Engineer: The target is the bacterial molybdopterin synthase sulfur carrier subunit.

Target sequence: MKLRVLLFAQCSDIVGSRKVDLDLPDGSTVQDLMDHFSAKYPPMKKLDRSIMLSVNQEYVEREQLLKDGDEVAVITPVSGG

Starting minibinder: DSLEEEIEKQIDNQAYIMIMIVLRAGAKSKRLKKLLRPVMTGDYTLEDLKEMEEEIKKEYGEDSEAYKEFREAREKAEELLKKLEEAKNQ

Analyst: All structures and effects on binding here are a model's predictions, plausible but unmeasured.

Engineer: Is complex formation favoured or disfavoured by T41S, in the binder's second helix?

Analyst: Disfavoured, by prediction. Serine drops threonine's methyl group, but neither the start nor this variant docks convincingly, so no contact explains the loss.

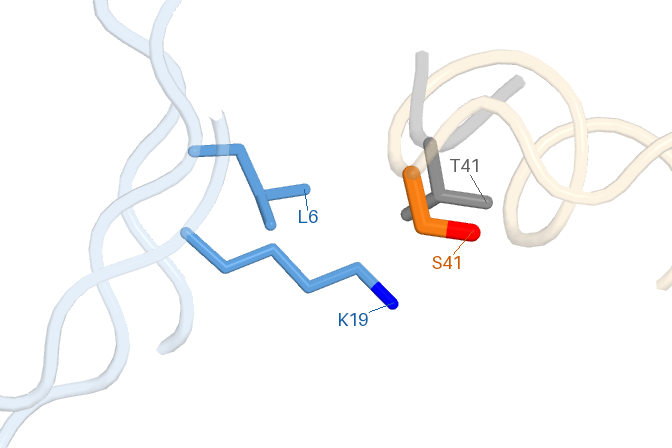
T41S with target Leu6 and Lys19, showing the old side chain in gray, the new in orange and target residues in blue. In every panel, a dashed line is a polar contact in that particular model; a bond that most other predictions lack is treated as absent in the text.

Engineer: Does L36R, in the same helix, give better affinity than the start has?

Analyst: No, poorer predicted affinity. A hydrophobic side chain becomes charged, but the binder's placement stays uncertain, and so does the cause.

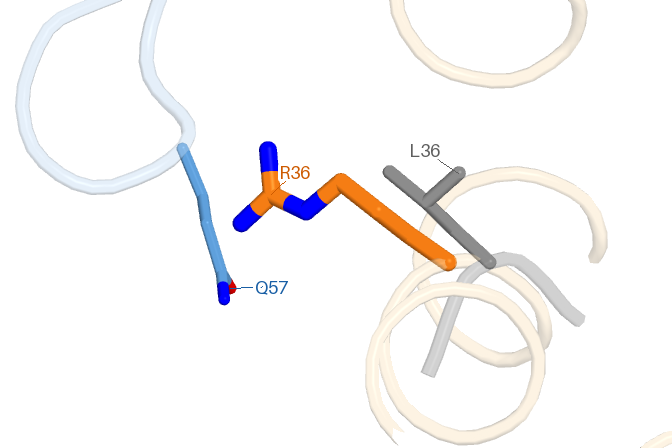
L36R with target Gln57, the old binder overlaid on the new pose.

Engineer: Any binding benefit from L23K, in the first helix?

Analyst: None; it's a predicted liability. Lysine is costlier to bury than leucine, though without a reliable complex that explanation is only a guess.

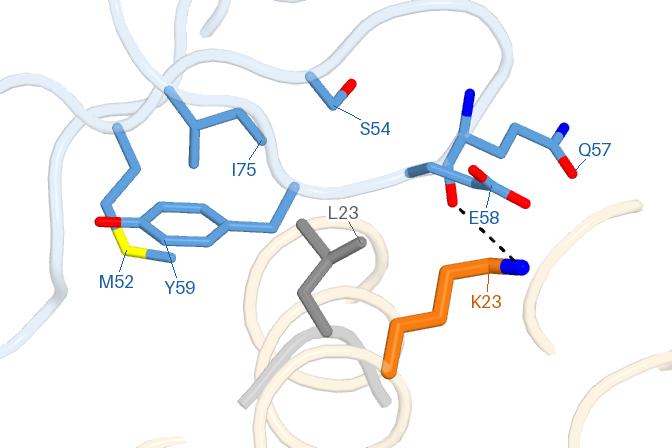
L23K with target Met52, Ser54, Gln57, Glu58 and Tyr59.

Engineer: Is N13W, also in the first helix, bad news for binding?

Analyst: Yes, modelled binding suffers. Tryptophan offers far more hydrophobic surface than asparagine, yet the binder still finds no definite site.

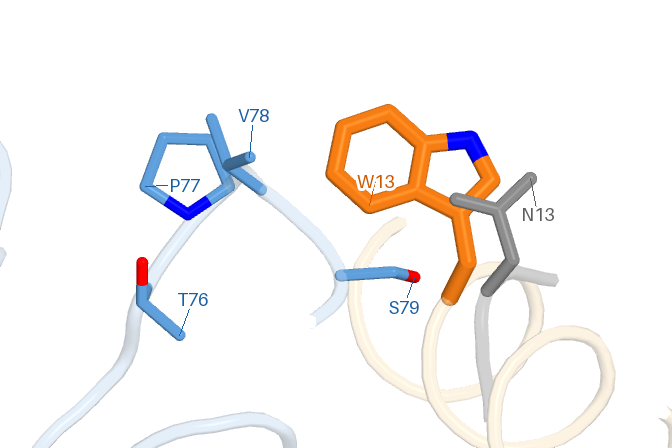
N13W with target Thr76, Pro77, Val78 and Ser79.

Engineer: Should I expect M20F, further along that helix, to leave binding intact or change it?

Analyst: Expect a change for the worse. A rigid ring replaces flexible methionine, with no trustworthy contacts to interpret.

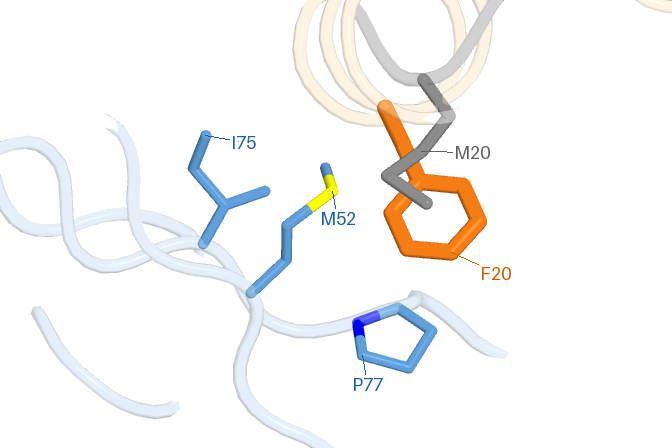
M20F with target Met52, Ile75 and Pro77.

Engineer: Is complex formation favoured or disfavoured by K9I/I19V/L23F/M40R, spanning the first two helices?

Analyst: Disfavoured in the model. Docking remains unresolved, and no single mutation can be blamed. The start is still the best design so far.

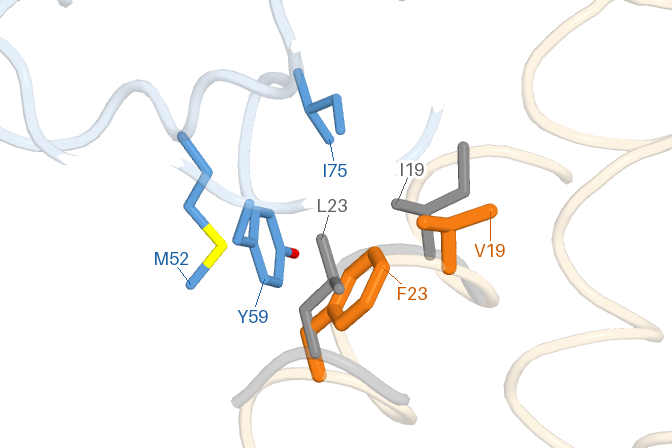
L23F/I19V with target Met52, Tyr59 and Ile75, the old binder overlaid on the new pose.

Engineer: Does M20R give better affinity than the start has?

Analyst: Yes, better predicted affinity. The binder now takes a definite position, with its Arg20 against target Met52. Since phenylalanine fares worse here, the site may suit a flexible stalk whose polar tip can stay exposed. M20R is carried forward.

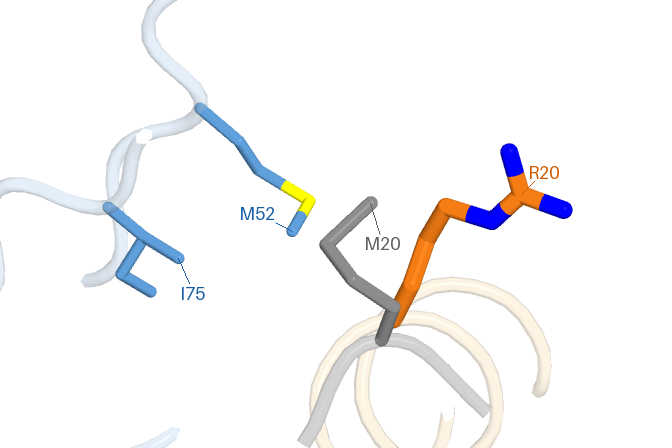
M20R with target Met52 and Ile75.

Engineer: Any binding benefit from adding D12I, in the first helix?

Analyst: None; it's a large predicted liability. Binder Asp12 only grazes target Phe8, Ala9 and Val78, yet with isoleucine the complex loses its definition. Those light contacts hardly explain it, though the position may need a polar or acidic group.

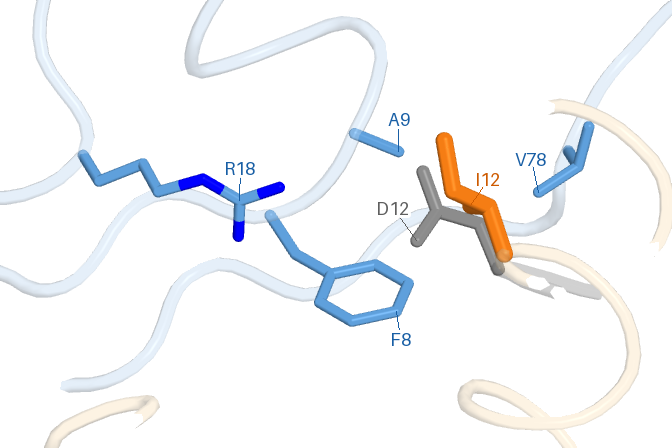
D12I overlaid on the earlier pose, with target Phe8, Ala9, Arg18 and Val78.

Engineer: Is L23P bad news for binding?

Analyst: Yes, predicted binding suffers badly. Binder Leu23 rests against target Met52, Ser54, Gln57 and Glu58, whereas the proline variant cannot be placed reliably. Proline probably both removes that packing and distorts the first helix, as it lacks a backbone hydrogen-bond donor.

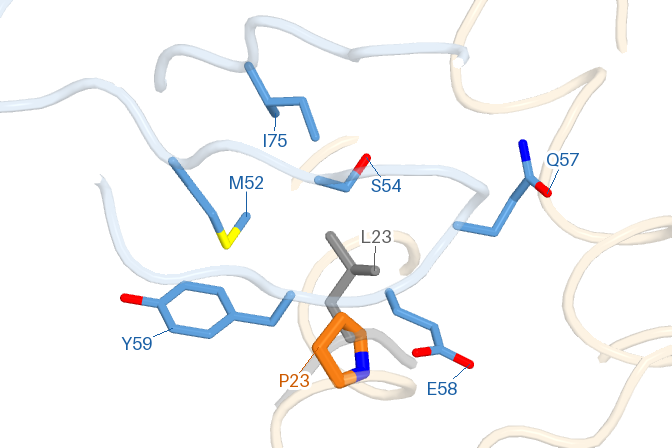
L23P overlaid on the earlier pose, with target Met52, Ser54, Gln57 and Glu58.

Engineer: Should I expect Y16I, in the first helix, to leave binding intact or change it?

Analyst: Expect a change for the better. Binder Tyr16 lies against target Phe8, Ile75, Thr76 and Pro77; isoleucine keeps Phe8 and trades the rest for Val78. Binder Ile17, Arg20 and Leu23 also gain packing with target Val78, Ile75 and Tyr59, respectively. The smaller side chain may let the whole helix seat better on this hydrophobic patch. Y16I is kept.

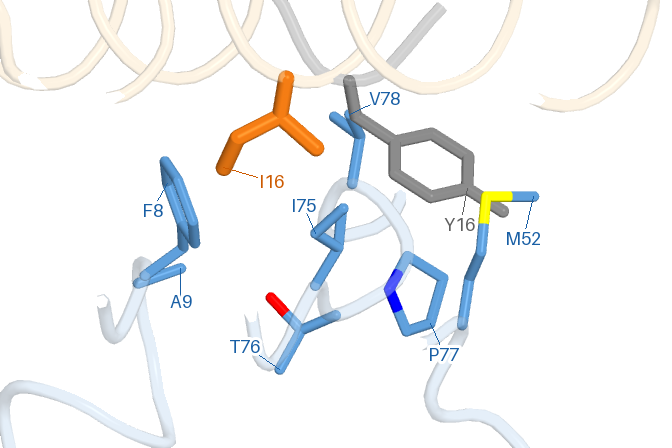
Y16I with target Phe8, Ile75, Thr76, Pro77 and Val78.

Engineer: Is complex formation favoured or disfavoured by K33N, in the second helix?

Analyst: Disfavoured, as computed. Binder Lys33 lies along target Glu58 and forms a salt bridge with it. Short, neutral asparagine merely brushes target Gln57 and Glu58, and binder Leu23 loses target Tyr59. The missing charge pair is the likely cost.

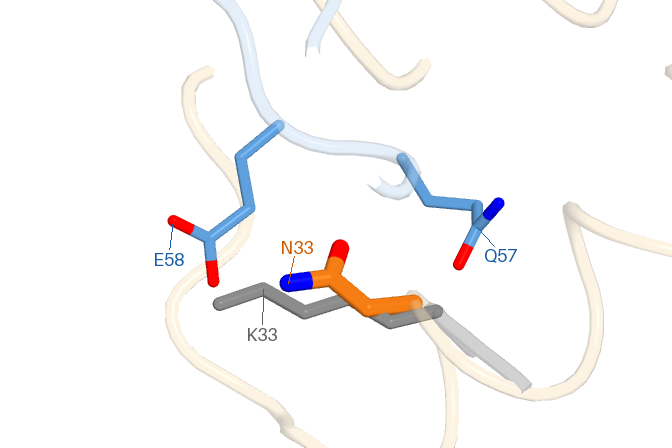
K33N with target Gln57 and Glu58.

Engineer: Does M40Y, in that helix too, give better affinity than the best design so far?

Analyst: No, poorer predicted affinity. Binder Met40 nestles against target Phe8, Gln57 and Ala73; tyrosine exchanges Phe8 for target Leu6. Binder Lys33 and Arg37 gain hydrogen bonds to target Gln57, and Arg37 escapes the like charge of target Arg4. However, binder Leu23 and Leu36 lose their packing with target Tyr59 and Gln57, respectively. The lost packing seems to outweigh the polar gains.

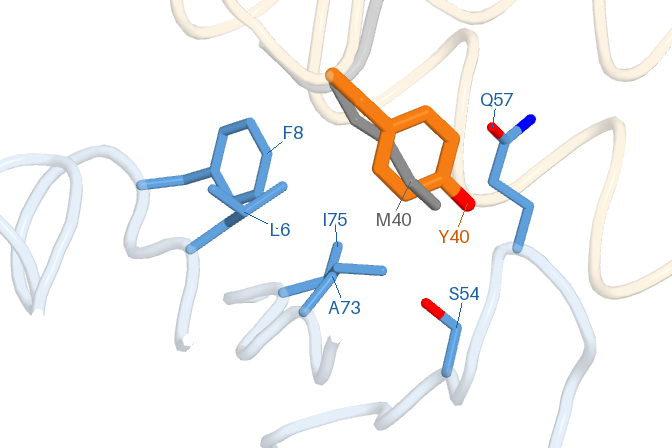
M40Y with target Leu6, Phe8, Gln57 and Ala73.

Engineer: Any binding benefit from D12E?

Analyst: Yes, a predicted benefit. In the best design so far, binder Asp12 forms a salt bridge with target Arg18. Glutamate retains it, packs against target Ala9 and hydrogen-bonds to that residue's backbone. The extra methylene apparently adds reach while preserving the charge that isoleucine lacks. D12E is kept.

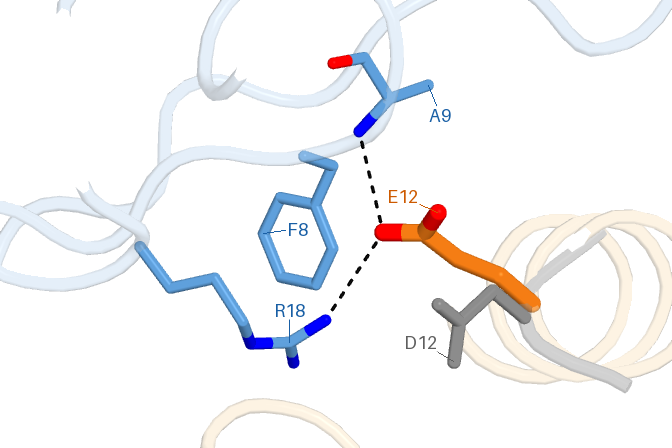
D12E with target Phe8, Ala9 and Arg18.

Engineer: Is I17K, in the first helix, bad news for binding?

Analyst: No, the prediction is neutral. Both side chains touch target Val78, so lysine's hydrocarbon stalk may stand in for isoleucine. The binder retains Ile17.

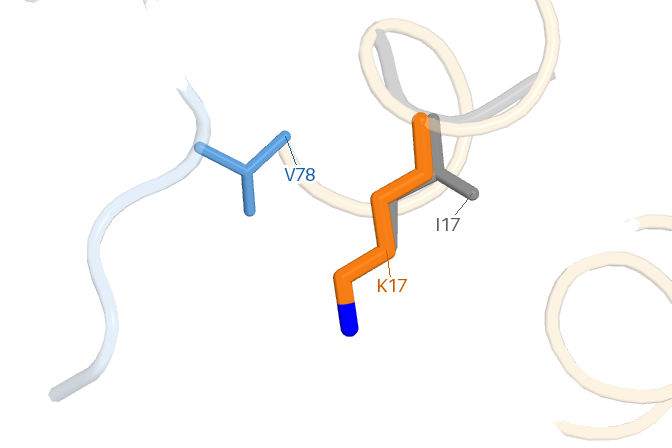
I17K with target Val78.

Engineer: Should I expect P38K, in the second helix, to leave binding intact or change it?

Analyst: Expect a change for the better. Neither residue makes lasting contact with the target, so the effect looks indirect. Removing proline may steady the helix that presents binder Leu36, Arg37 and Met40. P38K is carried forward.

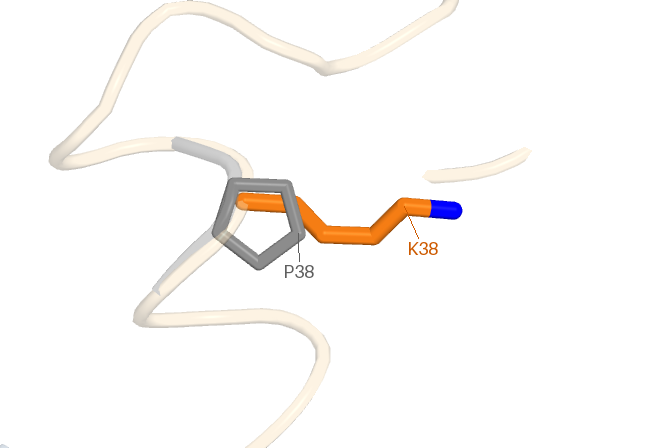
P38K, with no target residue near enough to draw.

Engineer: Is complex formation favoured or disfavoured by I7L, early in the first helix?

Analyst: Neither; predicted formation is essentially unaffected. The side chains are similarly hydrophobic and neither engages the target consistently. Binder Ile7 stays.

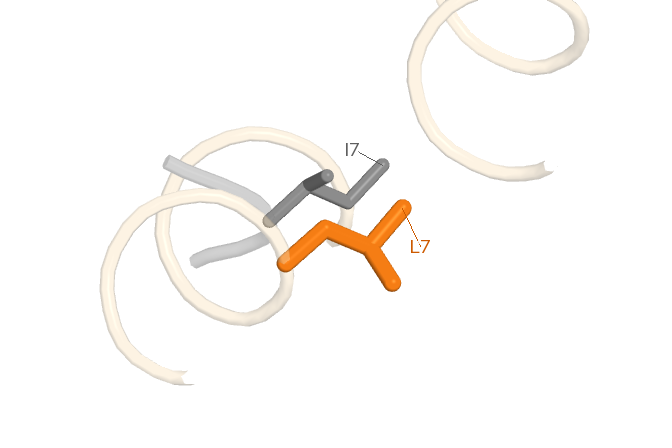
I7L, with no target residue near enough to draw.

Engineer: Does E12W/L36N/R37K/M40W give better affinity than the best design so far?

Analyst: No, far poorer predicted affinity. Beforehand, binder Glu12 holds target Ala9 and Arg18, binder Leu36 and Arg37 lean on target Gln57, Arg37 pairs with target Glu71, and binder Met40 meets target Phe8 and Ala73. Afterwards no dependable arrangement remains. Losing the acid and crowding in two tryptophans are plausible causes, but the mutations' effects cannot be separated.

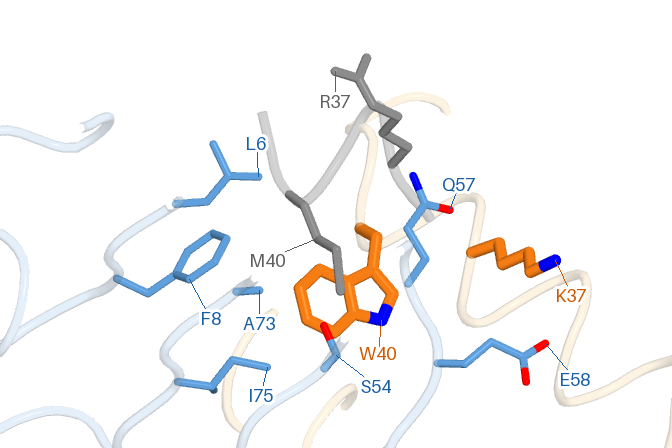
M40W/R37K with target Leu6, Phe8, Gln57 and Ala73.

Engineer: Any binding benefit from I17K now that the binder carries Lys38?

Analyst: No predicted benefit, no harm. Lysine again maintains the contact with target Val78. Binder Asn13 loses its own contact there, apparently at little cost. The mutation is not kept.

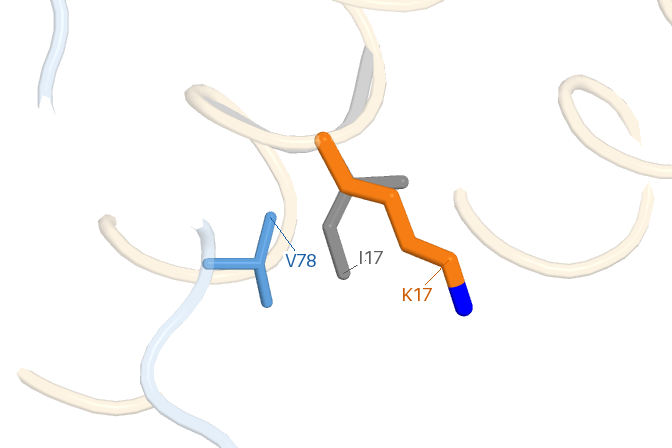
I17K with target Val78.

Engineer: Is D1P/E6I/K9R/K57R bad news for binding?

Analyst: No, good news: predicted binding rises. In the first helix, binder Lys9 has no regular target partner, whereas Arg9 lies against target Ala9 and forms a salt bridge with target Asp13. Binder positions 1, in the terminal loop, 6, in the first helix, and 57, in the third, make no persistent target contact before or after. K9R is thus the likeliest contributor, but no variant isolates it. All four are kept.

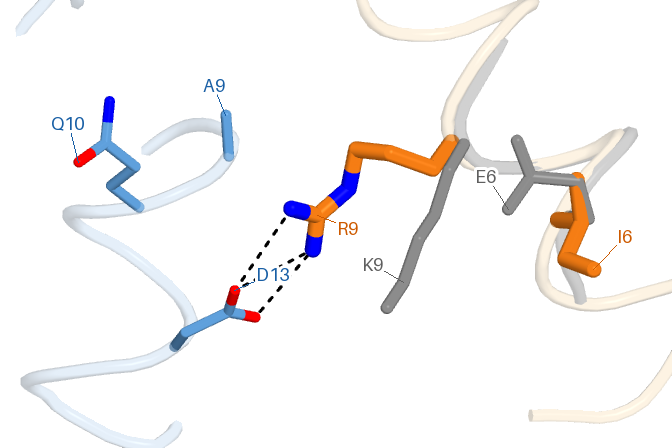
K9R/E6I with target Ala9, Gln10 and Asp13.

Engineer: Which design is best overall?

Analyst: The one carrying D1P/E6I/K9R/D12E/Y16I/M20R/P38K/K57R. It is predicted to bind far better than the start, with a confidently modelled interface.

Final sequence: PSLEEIIERQIENQAIIMIRIVLRAGAKSKRLKKLLRKVMTGDYTLEDLKEMEEEIRKEYGEDSEAYKEFREAREKAEELLKKLEEAKNQ

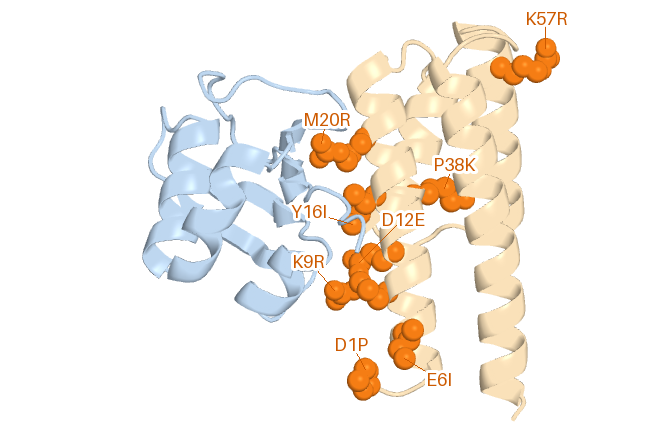
The final complex, with the target pale blue, the binder pale orange and side chains that differ from the start as orange spheres.

Engineer: What does this target want from a binder?

Analyst: The predictions favour aliphatic side chains on two helices, bordered by complementary charges. Binder Ile16, Ile19 and Met40 gather around target Phe8 and extend to target Val78, Ile75 and Ala73, respectively. Binder Leu23 covers the target surface around Met52 and Tyr59, while binder Leu36 meets target Gln57. Binder position 20 suits arginine, which in the final design lies across target Met52 and Ile75 and hydrogen-bonds to the backbone of target Thr76.

Around that core, they favour glutamate at binder position 12, reaching target Arg18 and Ala9, and lysine at 33, facing target Glu58. Binder Arg9 and Arg37 pair with target Asp13 and Glu71, though neither is tested alone. Binder position 17 accepts isoleucine or lysine.

The predictions argue against aromatic rings at binder positions 13, 16, 20 and 40, positive charge at 23 or 36, losing the charge at 12 or 33, and proline within the contacting helices. The warnings about rings at 13 and 20 and charge at 23 and 36 are the least secure, since they come from variants with no reliably modelled complex.